Q: The target is a DUF7662 domain-containing protein from unclassified Acidobacteriota, with this sequence: MTMPASSLFAMPAEFRSLYKYLHDRYADTVVLTFTEMEDLLGFALPDVARVEQAWWANADPDSPSPQSLSWMQADRTATPRLPAQVVVFERTSD

The starting binder is a nanobody, with this sequence: DVQLVESGGGLVQPGGSLRLSCAASESRFHRFIMAWYRQGPGEQRELVAVITQGGSTEYADSVKGRFTISRDNAKNMVYLLMSNLRPEDTAVYYCNRLFGEPWGQGTQVTVSS

Backbone model:
Amino acid sequence: MTMPASSLFAMPAEFRSLYKYLHDRYADTVVLTFTEMEDLLGFALPDVARVEQAWWANADPDSPSPQSLSWMQADRTATPRLPAQVVVFERTSD
Amino acid sequence: DVQLVESGGGLVQPGGSLRLSCAASESRFHRFIMAWYRQGPGEQRELVAVITQGGSTEYADSVKGRFTISRDNAKNMVYLLMSNLRPEDTAVYYCNRLFGEPWGQGTQVTVSS
């Protein structure tokens, strides 16, 4: 059985664009609609991201999800507003 | 706002050891996954070792068992201990946040008889 590409070395390149966008924003608060996020990523969000708060969790520092690496390494946290289909990325406070 | 200064490189014989250091000026250093990269002559920069905030590590297959990444969050330092060095380890070594830019000047490691 082929192991999935879950290591930090194998981070999918598609989330790098979100990292770069968030890193480059001056504002402390960045709001993206899910459509805007999909335009930035170049692919549709998985269904779970649209309905599950947990997909957006700022995961365990020792086992981050691929998506959470993009905002965590840009020093931000994600807060989805699922009924509105938006996500808020706040700069992490000291 | 993050400045990273690599040091500890040099000329070493095959089979030798070196310890690279990376000094970070960022007060929030402890929040980031940190990495060492290297770029050999005429090659693209490649990821060599990764260390999470909690100390979990991962290595490129080419260096497993020979290189050890570590960090000291109190001192804002990342280290790369390189053992049993080979000529193919010759490269400029860079540290950064995983996915980070921009790059520092790096530190040259040359493994040659």

Where do they meet?

A: The site combines helices and loops. The binder's CDR1 lies against target Gln73 and Asp75, CDR2 reaches from Leu8 and Phe9 to the Pro61–Asp62 loop, and CDR3 meets Met11, Tyr19, Leu69 and Gln73. Framework residues also cover target Phe9. Numbering is sequential along each chain and follows no antibody scheme. All structures here are computer models, and all outcomes are predicted from them, not measured.

Q: What does p.Phe32Asp + p.Tyr59Pro + p.Gly100Asp do to the binder?

A: It scores far below the start, with no reliable binding geometry. In CDR1, Phe32 rests against target Gln73 and Asp75, so aspartate probably brings like charges together. Binder Tyr59 and Gly100 make little contact, but replacing them could disturb the backbone.

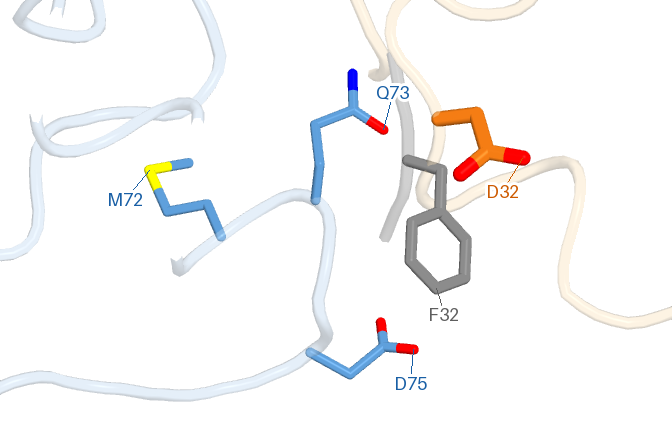
Binder p.Phe32Asp near target Gln73 and Asp75, with the old side chain gray, the new one orange and target residues blue. Here and below, any dashes link polar atoms that lie close in one sampled model; the discussion ignores those that don't recur across predictions.

Q: And p.Arg97Asp + p.Glu101Leu, both in CDR3?

A: The pair ranks lower than the start. The original residues only graze the target around His23, and the variant cannot be placed with confidence, so the contacts do not explain the loss.

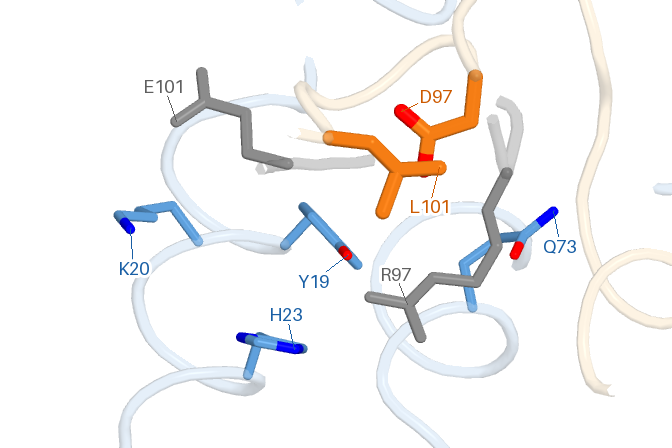
Binder p.Arg97Asp + p.Glu101Leu beside target Tyr19, Lys20, His23 and Gln73.

Q: How does p.Ile33Gln + p.Gln53Met fare?

A: It is predicted to be highly damaging. Binder Ile33 in CDR1 touches target Leu8 and Gln73, while Gln53 in CDR2 leans on target Pro61. No dependable complex emerges. A long polar side chain may fit poorly at position 33, though either replacement could be responsible.

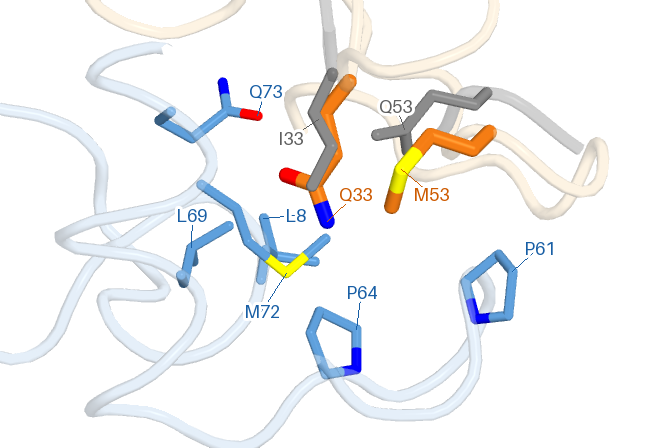
Binder p.Ile33Gln + p.Gln53Met among target Leu8, Pro61 and Gln73.

Q: What about p.Phe99Ala alone?

A: That is a predicted loss. This CDR3 ring nestles against target Met11, Tyr19 and Leu69. Alanine's methyl group probably cannot cover that hydrophobic patch, and the binder's placement becomes uncertain.

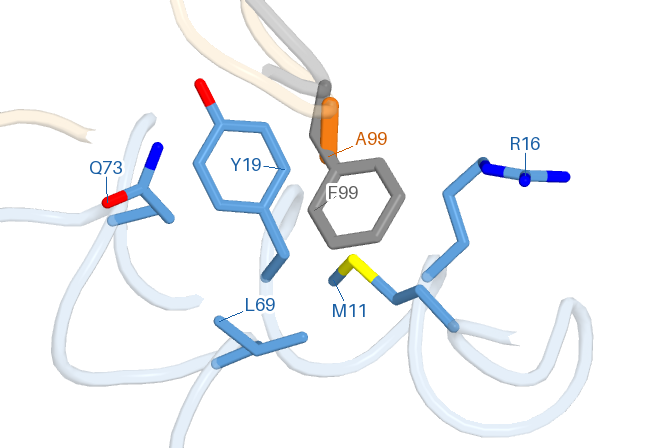
Binder p.Phe99Ala facing target Met11, Tyr19 and Leu69.

Q: What about p.Ile33Thr?

A: It scores above the start and becomes the running best. Threonine keeps the backbone hydrogen bond to target Gln73 but gives up isoleucine's packing. Elsewhere, binder Arg97 gains a hydrogen bond to the Gln73 backbone and Phe99 settles against Gln73, while Leu98 leaves target Leu8. A smaller side chain that is still branched may let CDR3 seat better.

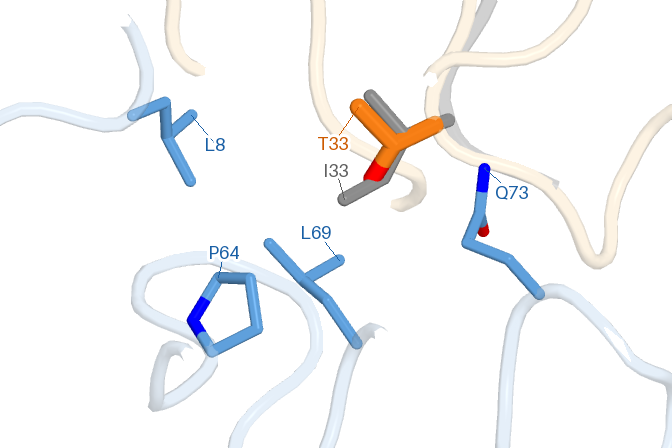
Binder p.Ile33Thr near target Leu8, Leu69 and Gln73.

Q: On that background, what comes of p.Gly54Pro + p.Phe99Tyr + p.Gly100Arg?

A: The calculation strongly disfavors it and finds no convincing pose. Binder Gly54 in CDR2 makes a backbone-to-backbone hydrogen bond with target Pro61, and proline has no amide hydrogen to donate. In CDR3, tyrosine might bury a hydroxyl, and arginine adds positive charge near target Arg16. Their shares cannot be separated.

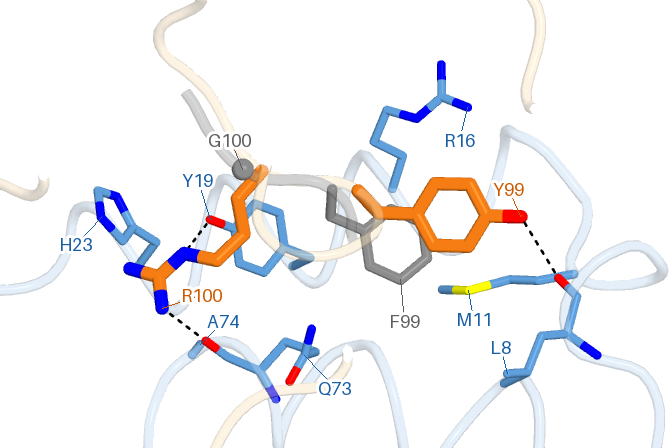
Binder p.Phe99Tyr + p.Gly100Arg beside target Met11, Arg16 and Tyr19.

Q: Where does p.Phe32His + p.Gly55His + p.Leu98His rank?

A: Lower than the running best. Binder Phe32 lies against target Gln73, and Leu98 against target Pro12, so more polar histidines may pack less well. Binder Gly55 only skims target Asp62, but its turn may need flexibility. The new contacts are too uncertain to decide.

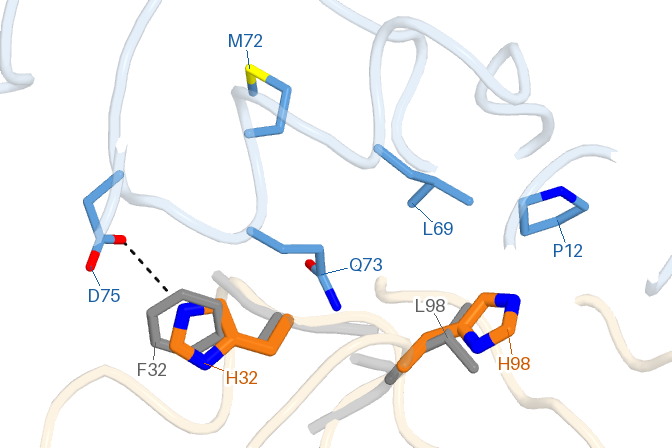
Binder p.Phe32His + p.Leu98His with target Pro12, Gln73 and Asp75.

Q: What happens with p.Thr33Gly + p.Ser56Pro?

A: A large loss is predicted, and the docking is unresolved. Binder Thr33 bonds through its backbone to target Gln73, and Ser56 in CDR2 hydrogen-bonds to the backbone of target Asp62. Glycine may loosen CDR1, while proline removes a hydroxyl and constrains CDR2.

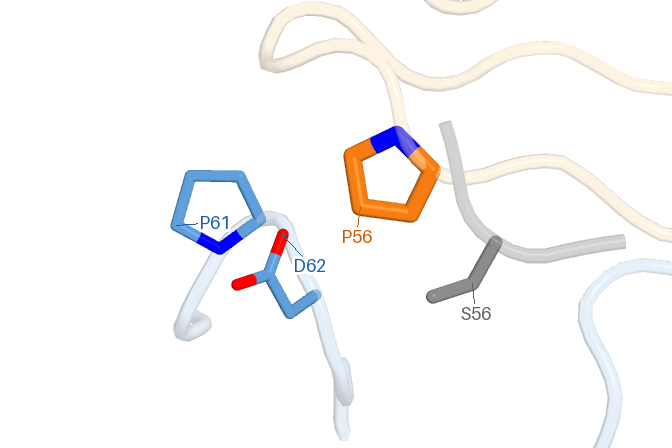
Binder p.Ser56Pro next to target Pro61 and Asp62.

Q: And the step p.Thr33Ser + p.Tyr59Gly + p.Gly100Ser?

A: It scores below the running best, without a trustworthy pose. Serine could keep the backbone bond to target Gln73, and the other two positions merely brush target Phe9 and Tyr19. The contacts therefore explain little, though local shape may change.

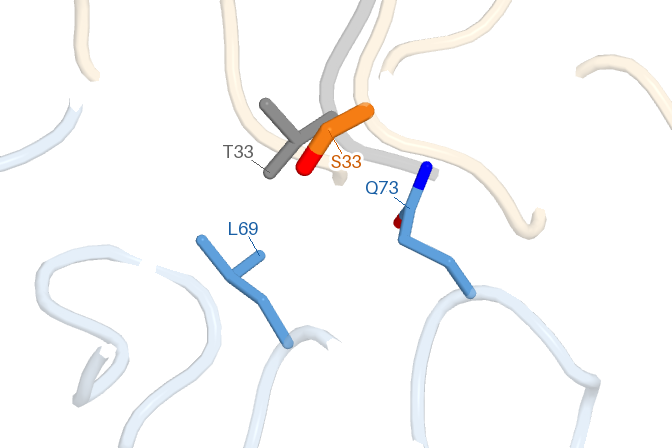
Binder p.Thr33Ser near target Leu69 and Gln73.

Q: What does p.Gly54Pro do by itself?

A: It is predicted to be damaging. No clear binding mode remains, plausibly because proline forfeits the backbone hydrogen bond to target Pro61 and restricts the turn. The loss is smaller than in the earlier triple, suggesting that the CDR3 replacements there add a cost.

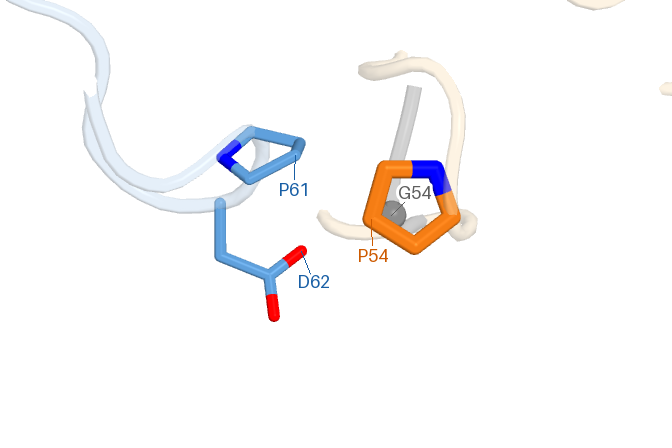
Binder p.Gly54Pro beside target Pro61 and Asp62.

Q: How about p.Arg28Tyr + p.Thr52Ala + p.Gly54Leu?

A: This step ranks lower. In CDR1, Arg28 forms salt bridges with target Asp75 and Asp94, which neutral tyrosine cannot make. Binder Thr52 and Gly54 both hydrogen-bond to the backbone of target Pro61; alanine lacks the hydroxyl and leucine may strain the turn. With the variant's position in doubt, none can be singled out.

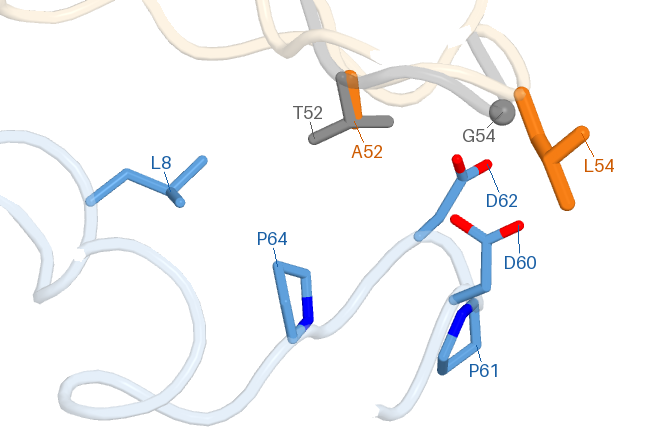
Binder p.Thr52Ala + p.Gly54Leu along target Pro61, Asp62 and Pro64.

Q: What is predicted for p.Gln53Phe + p.Leu98Thr + p.Gly100Glu?

A: A large loss, with no credible pose of its own. Binder Gln53 and Leu98 rest on target Pro61 and Pro12 respectively, so a bulky ring might crowd one contact while threonine shrinks the other. Glutamate also adds bulk and charge near target Tyr19.

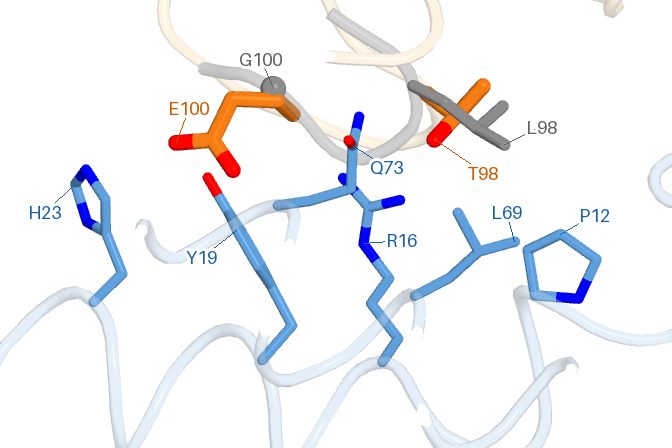
Binder p.Leu98Thr + p.Gly100Glu, laid onto the earlier design's pose, near target Pro12, Tyr19 and Gln73.

Q: And p.Phe32Ile + p.Gly100Val?

A: It falls far below the running best, and its interface is undetermined. Isoleucine takes away the flat ring lying against target Gln73. Binder Gly100 hardly meets target Tyr19, so any cost of valine may come from crowding or from reshaping CDR3.

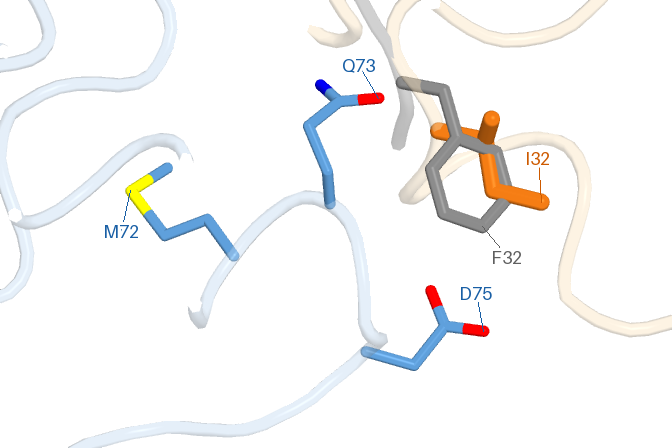
Binder p.Phe32Ile facing target Met72, Gln73 and Asp75.

Q: How does p.Ser56Asp compare?

A: It is strongly disfavored by the calculation. Binder Ser56 sits against target Asp62 and hydrogen-bonds to its backbone. Aspartate cannot donate a side-chain hydrogen bond and puts a negative charge beside another. Repulsion is a likely cause, although there is no reliable structure to confirm it.

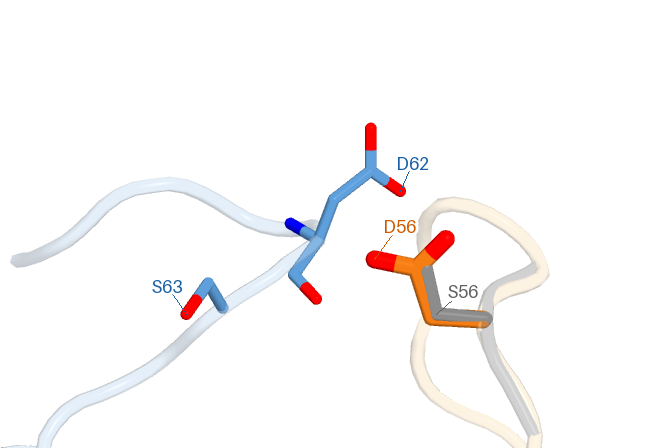
Binder p.Ser56Asp, laid onto the earlier design's pose, beside target Asp62 and Ser63.

Q: What comes of p.Phe32Tyr + p.Arg97Lys?

A: The pair is predicted to be advantageous and joins Thr33 in the running best. Binder Tyr32 keeps the ring against target Gln73 and adds packing and a hydrogen bond with Asp75, whose carboxylate suits a hydroxyl donor. Binder Lys97 retains arginine's hydrogen bonds to target Tyr19 and the Gln73 backbone, and also lies against Tyr19. Elsewhere, binder Arg28, Arg31 and Phe99 gain contacts with target Asp75, Thr92 and Phe15 respectively. Either replacement, or both, could supply the gain.

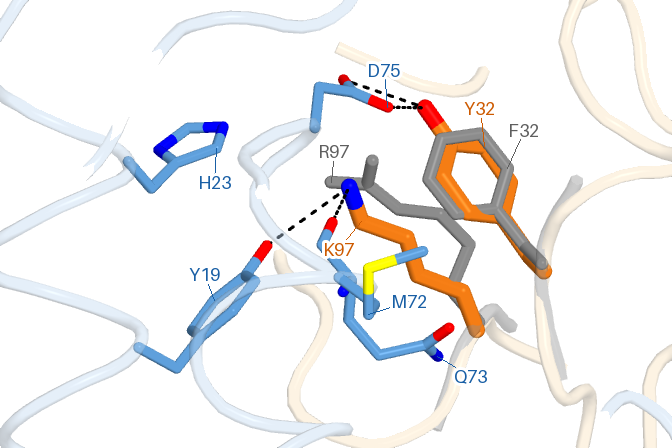
Binder p.Phe32Tyr + p.Arg97Lys among target Tyr19, Gln73 and Asp75.

Q: What about p.Val50Leu + p.Tyr59Thr + p.Glu101Asp?

A: It ranks higher, and all three replacements enter the running best. Before this step, binder Glu101 has a salt bridge with target Arg16; the shorter aspartate pairs with both Arg16 and Lys20. In CDR2, Leu50 covers target Leu8 and Phe9 as valine does, and Thr59 stays marginal. Binder Glu58 gains a hydrogen bond to the backbone of target Phe9. The added charge pairing is a plausible contributor, but it is not isolated.

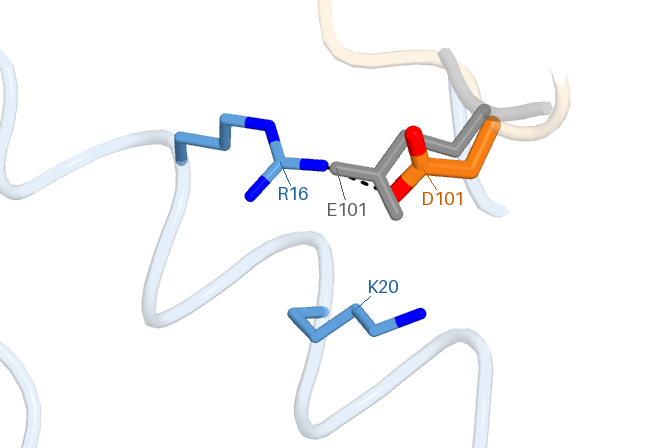
Binder p.Glu101Asp beside target Arg16 and Lys20.

Q: And p.Tyr32Ser + p.Thr59Tyr?

A: That scores far below the running best and yields no secure pose. Serine lacks the ring that covers target Gln73 and Asp75, and is probably too short to bond with Asp75. Since earlier running bests accommodate binder Tyr59, position 32 is the likelier cause.

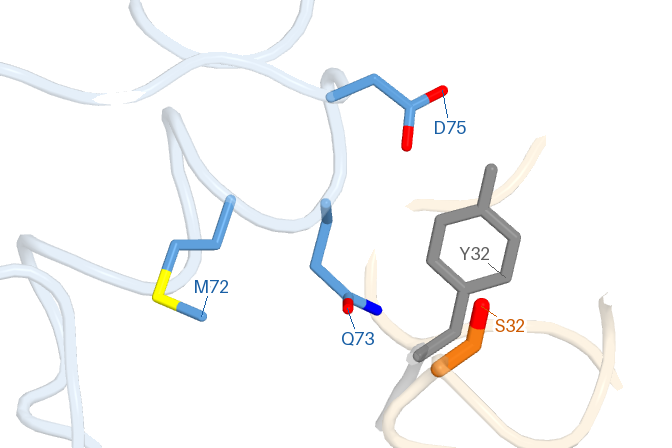
Binder p.Tyr32Ser near target Met72, Gln73 and Asp75.

Q: Which design is best overall?

A: The one carrying p.Phe32Tyr + p.Ile33Thr + p.Val50Leu + p.Tyr59Thr + p.Arg97Lys + p.Glu101Asp. It ranks far higher than the start and has a confidently predicted interface, though whether it really binds is unknown.

Its sequence is: DVQLVESGGGLVQPGGSLRLSCAASESRFHRYTMAWYRQGPGEQRELVALITQGGSTETADSVKGRFTISRDNAKNMVYLLMSNLRPEDTAVYYCNKLFGDPWGQGTQVTVSS

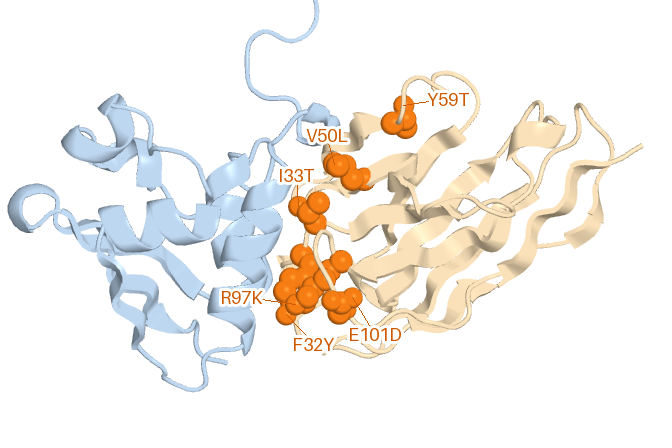
The whole final complex, with the target pale blue, the binder pale orange and side chains that differ from the start as orange spheres.

Q: What does this target want from a binder?

A: The predictions favor surrounding target Gln73 with hydrogen bonds from binder positions 33, 97 and 98. Threonine at 33 is the only gain shown by a lone replacement. At 99 they favor phenylalanine over alanine for the patch around target Met11, Tyr19 and Leu69. Target Leu8 and Phe9 take hydrophobic cover from binder Leu47, Leu50 and Ala60, with Glu58 bonding to their backbone.

The favored design also complements the target's charges: binder Arg28 and Tyr32 meet Asp75, and binder Asp101 meets Arg16 and Lys20. Lysine at 97 both bonds to and lies along target Tyr19. Beside the target's Pro61–Asp62 loop, the predictions favor small residues that can hydrogen-bond to its backbone, namely binder Thr52, Gly54 and Ser56.

Single replacements argue against proline at binder position 54, aspartate at 56 and alanine at 99. Removing the phenylalanine or tyrosine ring at 32, or replacing Gly100, is also disfavored, although that evidence comes only from combined replacements.